# Side-chain requirements at a minibinder interface with a Hahella response regulator

The target is a Hahella response regulator containing a CheY-like receiver domain and a helix-turn-helix DNA-binding domain.

Target sequence: MSISASSAVFVPNHLRVLVIDDHQLVIDGLRVALTAQQVPIDLVNAFNCQAAQTLLETDQSFDLILLDLSLPDGRGFKFLRYLTCKRIYIPVAILSASEDIEDVELSLRSGAIGFISKSSSAMEINLAIRQILNGKQYVPNFYIHRNQTPVQDSQLRLDSITPRQMEVLQLLAKGLPNKRICSELSLTEDTVKSHLKALFMHLNVHNRTECVSVATRLHLVDA

Starting minibinder, 65 residues: SDPMLRAVGVMRELRSLSRQAMRAKSLDEARELMRQHNAVRPSKELMPLYYLTREDIEEAIAANQ

Folding the sequences together gives this model.
Amino acid sequence: MSISASSAVFVPNHLRVLVIDDHQLVIDGLRVALTAQQVPIDLVNAFNCQAAQTLLETDQSFDLILLDLSLPDGRGFKFLRYLTCKRIYIPVAILSASEDIEDVELSLRSGAIGFISKSSSAMEINLAIRQILNGKQYVPNFYIHRNQTPVQDSQLRLDSITPRQMEVLQLLAKGLPNKRICSELSLTEDTVKSHLKALFMHLNVHNRTECVSVATRLHLVDA
Amino acid sequence: SDPMLRAVGVMRELRSLSRQAMRAKSLDEARELMRQHNAVRPSKELMPLYYLTREDIEEAIAANQ
Repeated sequence: MSISASSAVFVPNHLRVLVIDDHQLVIDGLRVALTAQQVPIDLVNAFNCQAAQTLLETDQSFDLILLDLSLPDGRGFKFLRYLTCKRIYIPVAILSASEDIEDVELSLRSGAIGFISKSSSAMEINLAIRQILNGKQYVPNFYIHRNQTPVQDSQLRLDSITPRQMEVLQLLAKGLPNKRICSELSLTEDTVKSHLKALFMHLNVHNRTECVSVATRLHLVDA
Repeated sequence: SDPMLRAVGVMRELRSLSRQAMRAKSLDEARELMRQHNAVRPSKELMPLYYLTREDIEEAIAANQ
């Protein structure tokens, strides 16, 4: 028996959160962190995965599940598979003391949308939960910075370097002074200076020495 | 006007439509519910867990006989 199209989406005036953790101090801390939200929050606790599964058989009206990896009846990864198998589409964020990069990666592969450190402040937890409820992934800083260089080269606008600027850069790296670059490329000094200014901007450098160093590190020029 | 609360409202609607689609008794009912679900769903990049596929619906119909 078919029913007419759904009504308009309602903006809720309260939130429901299921917390799966066996430590009362964690539950108390989450209540404090969540009071910064502008709406009432119904925080429901399950002491272990089996209790959570039993609850979810009759109540799937939660907006978020916060799941501890270190539960009395086993690791929380099994619970993530249970949610997937049962097609329970409630967002899950891990709340854990672990700083193991592999735990974050396994959590995300297992369907969690976020991983929150238990060492986070109440403000950090509140912001993380808002981001997750807004449908965005959240991961801790130790995961974000796990393999990053001191300068984030992905911020550089390398696709903005023109072929002509590339020719200037190659000659600069060979140690040619501006006057020789002008003669080699049949350019005026003003044009070469303009290209160098653009190159310094694109590579986020302030002088010739830095420019050559960055270009060499990024393999833009022949060593 | 809080964007987070609006996103929660969208997620609640998606879950409701998904549950209805998984209980559909006919292909026509399932297709209509799937169309409504896809019209509401957020982008896959923002909410990857809410993507309901044709395969999901076909499995549900088979299970309901």

The structures and binding effects described here, however plausible, are computed predictions rather than measurements.

In the starting model, binder helix 1 lies across a nonpolar patch formed by target Pro12, Leu15 and Leu133, bordered by Asp63 and Arg130. It continues toward target Arg87 and Tyr89, which binder helix 3 also reaches. Each trial mutates the working design, meaning the best binder so far, and is compared with it.

## Helix 1 and the surface around target Asp63

The first trial, Met11Arg + Glu13Gln, replaces a methionine with no steady target contact and a glutamate that grazes target Ser7 and Val9. The predicted change in binding is essentially none, and the starting design is retained. Arg11 rests against target Pro91 and Leu133 and hydrogen-bonds to the Leu133 backbone, while Gln13 stays peripheral. Binder Arg15, however, loses its contacts with target Asp63 and Tyr89, so gains and losses may cancel.

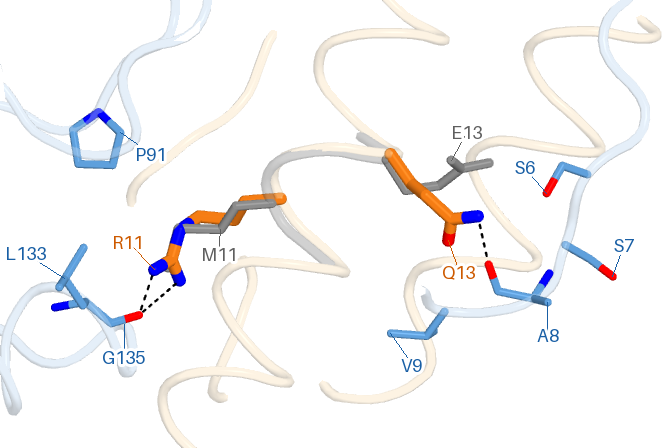
Met11Arg + Glu13Gln near target Val9, Pro91 and Leu133, with old side chains gray, new ones orange and target residues blue. In every panel, a dashed line is a polar contact in that particular model; the description keeps to bonds found in a majority of the models.

Arg15Trp replaces an arginine that forms a salt bridge with target Asp63, hydrogen-bonds to the Phe62 backbone and lies against Tyr89 and Ile90. Predicted binding is worse than that of the working design. The binder shifts, and Trp15 meets target Gln60, Ile88 and Tyr89, with a hydrogen bond to the Gln60 backbone. These contacts apparently cannot make up for the lost charge pair.

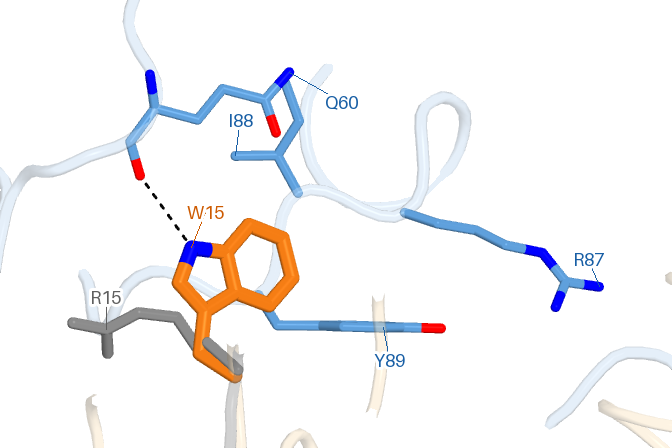
Arg15Trp with target Gln60, Arg87, Ile88 and Tyr89.

Asp2Leu + Met4Gln alters an aspartate paired with target Arg130 and a methionine nestled against target Leu15, Arg130 and Leu133. Next to the working design, this variant is predicted to bind worse. The model cannot place it reliably. Losing either the salt bridge or the nonpolar packing could be responsible.

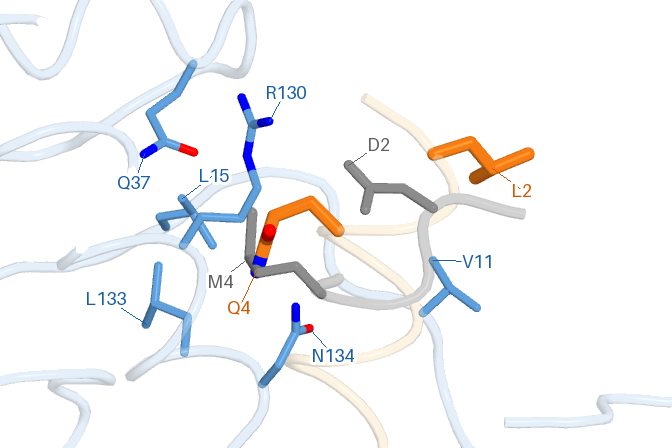
Asp2Leu + Met4Gln with target Leu15, Arg130 and Leu133.

Glu13Gln next appears alone, at the position skirting target Ser7 and Val9. The computed change in binding is negligible, and the mutation is not kept. Gln13 hydrogen-bonds to the backbone of target Ser6, but such a bond at the rim probably offers little over one to water.

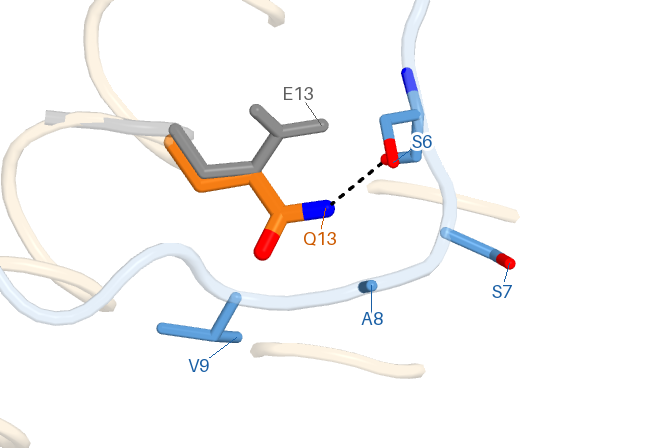
Glu13Gln with target Ser6, Ser7, Ala8 and Val9.

Asp2Gln + Gly9Trp changes the partner of target Arg130 and a glycine that only brushes target Val9, Phe10 and Pro12. Modelled binding is weaker than that of the working design. Trp9 reaches target Pro12, but Gln2 has no lasting contact. Binder Met4 and Leu5 also lose target Leu15, and binder Val8 loses target Asp63. Either the missing charge or the added bulk may unseat the helix.

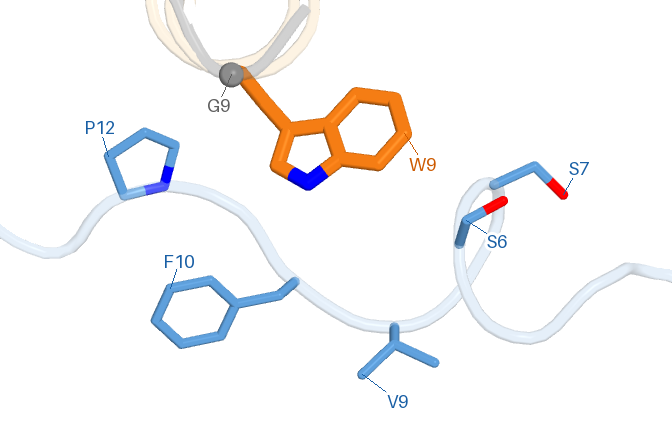
Gly9Trp with target Val9, Phe10 and Pro12.

## The patch at target Pro12 and Leu15

Pro3Gln + Arg12Ser replaces a proline in marginal contact with target Asn134 and an arginine that lies on target Pro12, hydrogen-bonds to the His14 backbone and pairs with Asp63. The variant is expected to bind far worse than the working design. No dependable bound arrangement emerges. The arginine's contacts make its loss the likelier cause, although this pair cannot establish that.

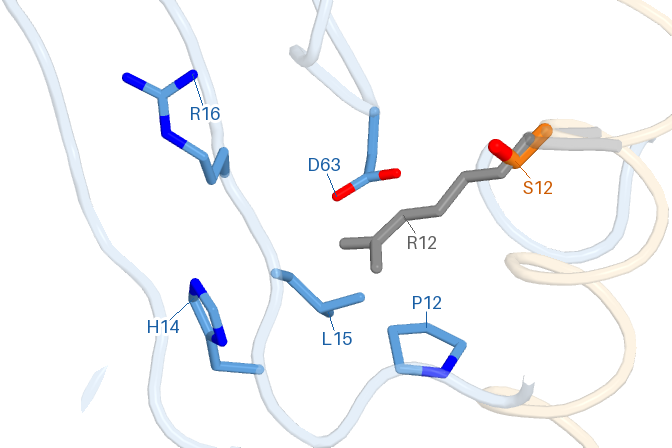
Arg12Ser with target Pro12, His14 and Asp63.

Arg12Met changes only that arginine, the partner of target Pro12, His14 and Asp63. The predicted effect is a large decrease in binding, and the binder's placement is again uncertain. Methionine preserves much of the length but neither the charge nor the hydrogen-bond donors, which suggests that the guanidinium group is what this site needs.

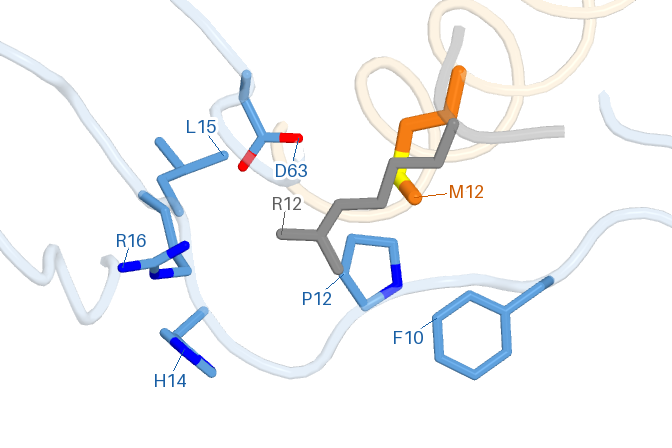
Arg12Met with target Pro12, His14, Leu15 and Asp63.

Val8Leu + Leu17Glu enlarges a valine seated among target Pro12, Leu15, Asp63 and Leu133, and adds charge at a position with no stable target contact. Computed binding falls far below that of the working design, and the model settles on no trustworthy complex. Leucine may overfill the valine's niche, though Glu17 could instead disturb the binder's own fold.

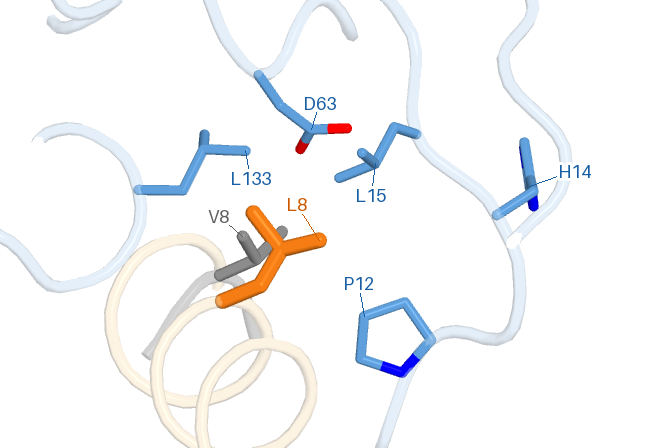
Val8Leu with target Pro12, Leu15, Asp63 and Leu133.

## Helices 1 and 3, from target Leu15 to Arg87

Met4Lys + Glu59Asp replaces the methionine against target Leu15, Arg130 and Leu133, and shortens the helix 3 glutamate paired with target Arg87. Relative to the working design, the variant is predicted to bind far worse. Its contacts cannot be assigned with confidence. Lysine would bring positive charge onto a largely nonpolar surface beside target Arg130, a plausible penalty, but the shorter acid may contribute.

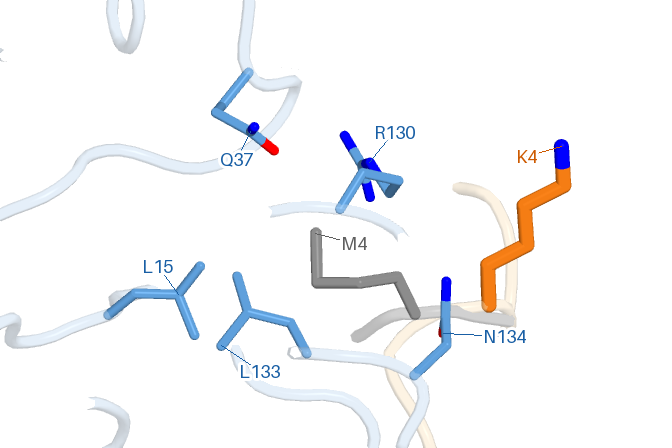
Met4Lys with target Leu15, Arg130 and Leu133.

Val10Ser + Glu59Arg replaces a valine that grazes target Val9 and reverses the charge paired with target Arg87. The predicted change in binding is an increase, and both mutations enter the working design. Ser10 remains marginal, and Arg59 finds no steady partner. Elsewhere, binder Arg19 and Ser43 gain hydrogen bonds to the backbones of target Gln60 and Gly135, respectively, and binder Leu46 meets target Ile113. The old salt bridge appears dispensable, but contacts at the mutated positions do not explain the gain, and neither mutation can be credited alone.

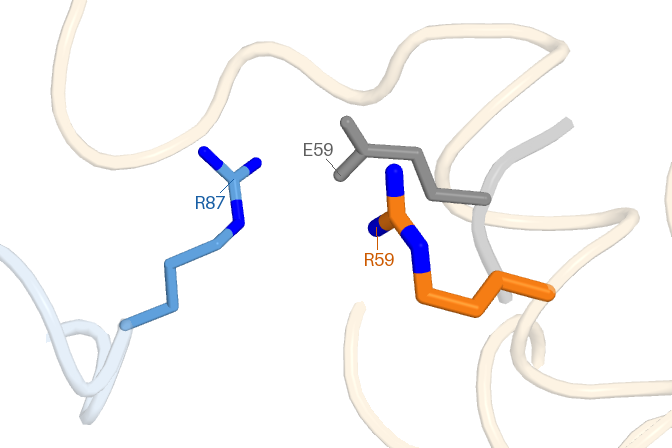
Glu59Arg with target Arg87.

Arg15Met replaces the arginine that now engages target Asp63, Tyr89 and the Phe62 backbone. Modelled binding is worse than that of the new working design. Met15 lies against target Tyr89 and Ile90 but makes neither polar interaction. Binder Arg19 loses contacts with target Gln60, Ile88 and Tyr89, while binder Tyr50 gains target Pro91 and binder Arg59 approaches the like-charged target Arg87. As with tryptophan, packing seems an inadequate substitute for the salt bridge.

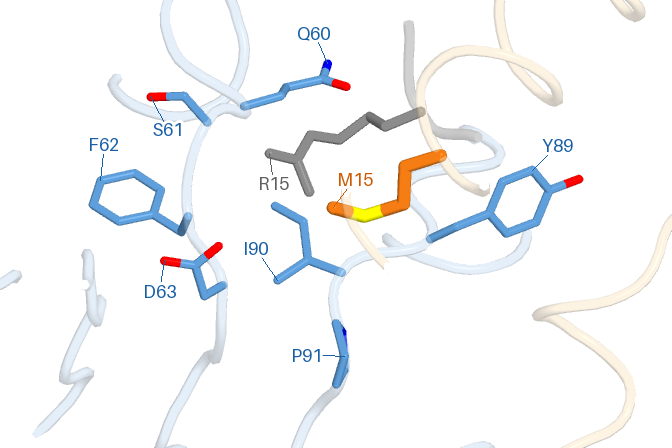
Arg15Met with target Phe62, Asp63, Tyr89 and Ile90.

Ser10Asp + Arg15Glu puts acids in place of a serine lightly touching target Val9 and the same arginine at target Phe62, Asp63 and Tyr89. This variant is computed to bind far worse than the working design, and its position on the target is unresolved. Repulsion between Glu15 and target Asp63 would fit a loss larger than those from neutral replacements, although Asp10 may share the cost.

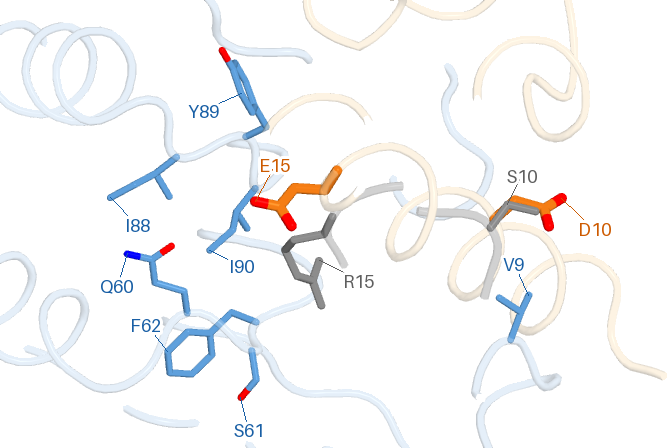
Ser10Asp + Arg15Glu with target Val9, Gln60, Phe62 and Tyr89.

Val8His + Glu45Val changes the valine among target Pro12, Leu15, Asp63 and Leu133, together with a glutamate at the fringe of target Ile113, Gly135 and Gln137. The expected effect on binding is a large decrease. No reliable complex is obtained. Histidine is larger and more polar than valine and may fit the niche poorly, but its effect is not separated from that of Val45.

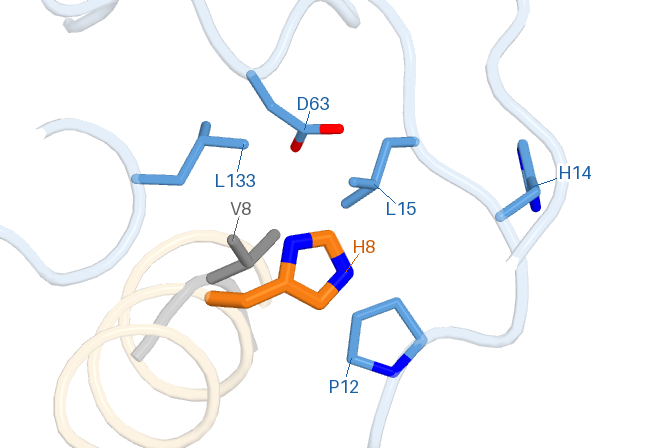
Val8His, overlaid on the earlier design's pose, with target Pro12, Leu15, Asp63 and Leu133.

## The loop at target Tyr89 and the neighbouring patch

Leu52Arg replaces a helix 3 leucine that scarcely reaches target Arg87 and Tyr89. Predicted binding is far better than that of the working design, and the mutation is carried forward. Arg52 lies against target Tyr89, probably because its longer side chain can reach the ring, where a positive charge may also be favorable. Binder Arg15, Met22 and Glu45 gain contacts with target Ile90, Arg87 and Gly135, respectively, while binder Arg19 gives up hydrogen bonds to target Gln60 and Ile88. Some of the benefit may therefore come from a wider resettling of the interface.

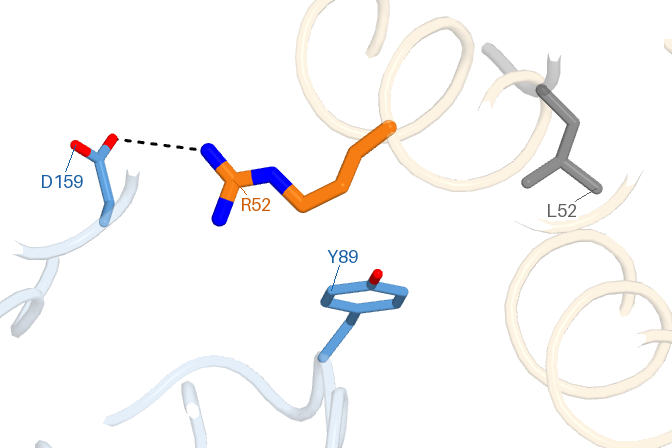
Leu52Arg, with the old binder overlaid on the new pose, beside target Tyr89 and Asp159.

Arg52Lys exchanges the arginine on target Tyr89 for another long cation. The variant is predicted to bind about as well as the working design, which keeps arginine. Lys52 preserves the tyrosine contact, suggesting that reach, positive charge or both matter more here than the guanidinium group itself.

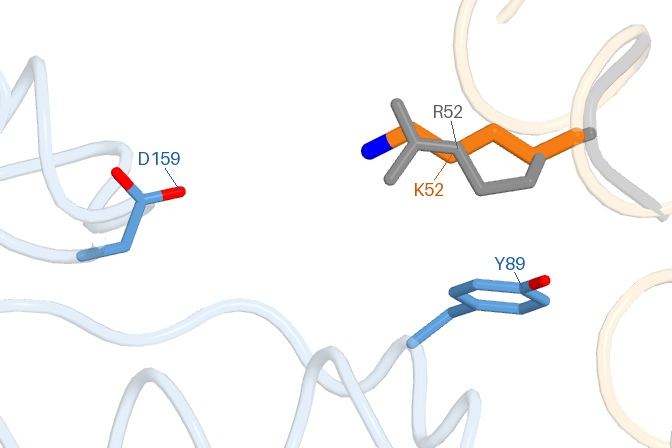
Arg52Lys with target Tyr89 and Asp159.

Ser1Asp + Val8Asp replaces a terminal serine that brushes target Val11 and the valine held by target Pro12, Leu15, Asp63 and Leu133. The computed change is a steep decrease in binding, with no credible placement of the binder. Asp8 would bury a charge among nonpolar groups beside target Asp63, which makes it the more probable cause, though it is not tested alone.

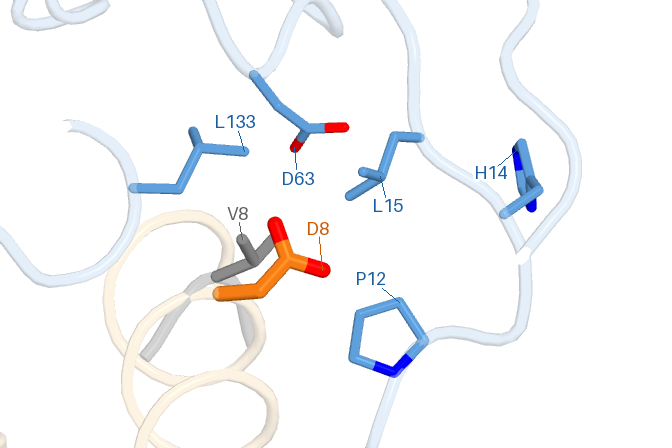
Val8Asp, overlaid on the earlier design's pose, with target Pro12, Leu15, Asp63 and Leu133.

Met22Leu alters the helix 1 methionine resting against target Arg87. Predicted binding is on par with that of the working design, so methionine stays. Leu22 makes the same contact, which suggests that either nonpolar side chain can cover this part of the target.

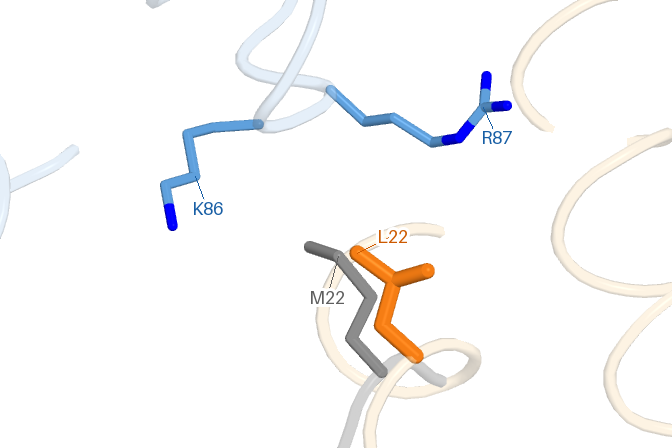
Met22Leu with target Lys86 and Arg87.

## The interface as a whole

The best design carries Val10Ser + Leu52Arg + Glu59Arg. It is predicted to bind far better than the starting design, and its interface is modelled with confidence.

Final sequence: SDPMLRAVGSMRELRSLSRQAMRAKSLDEARELMRQHNAVRPSKELMPLYYRTREDIERAIAANQ

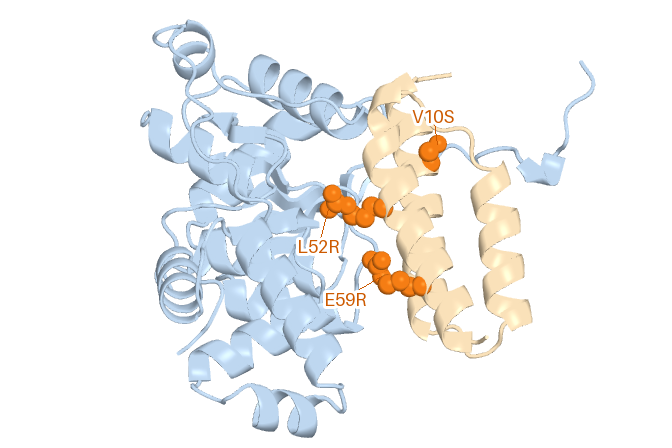
The final complex, with the target pale blue, the binder pale orange and the side chains changed by Val10Ser + Leu52Arg + Glu59Arg as orange spheres.

The predictions favor a helix 1 that presents Arg12 and Arg15 to target Asp63 and the nearby backbone. Every replacement tried at either position lowers predicted binding, including single mutations. They also favor a compact nonpolar Val8 and a flexible nonpolar Met4 on the patch around target Leu15 and Leu133, with binder Asp2 paired to target Arg130. The evidence for these three positions comes only from double mutations.

On helix 3, the predictions favor a long cation at position 52, either arginine or lysine, against target Tyr89. Binder Leu49, Thr53 and Asp56 also contact that tyrosine in the final model, and Asp56 pairs with target Arg87, although none of them is tested by mutation. Binder position 13 tolerates glutamine and position 22 tolerates leucine, while position 59 need not stay acidic, at least alongside Ser10.

The changes to avoid, on these predictions, are neutral or acidic replacements of the two arginines at target Asp63 and, less certainly, bulk or charge at binder position 8, polar residues at position 4 and loss of the acid at position 2.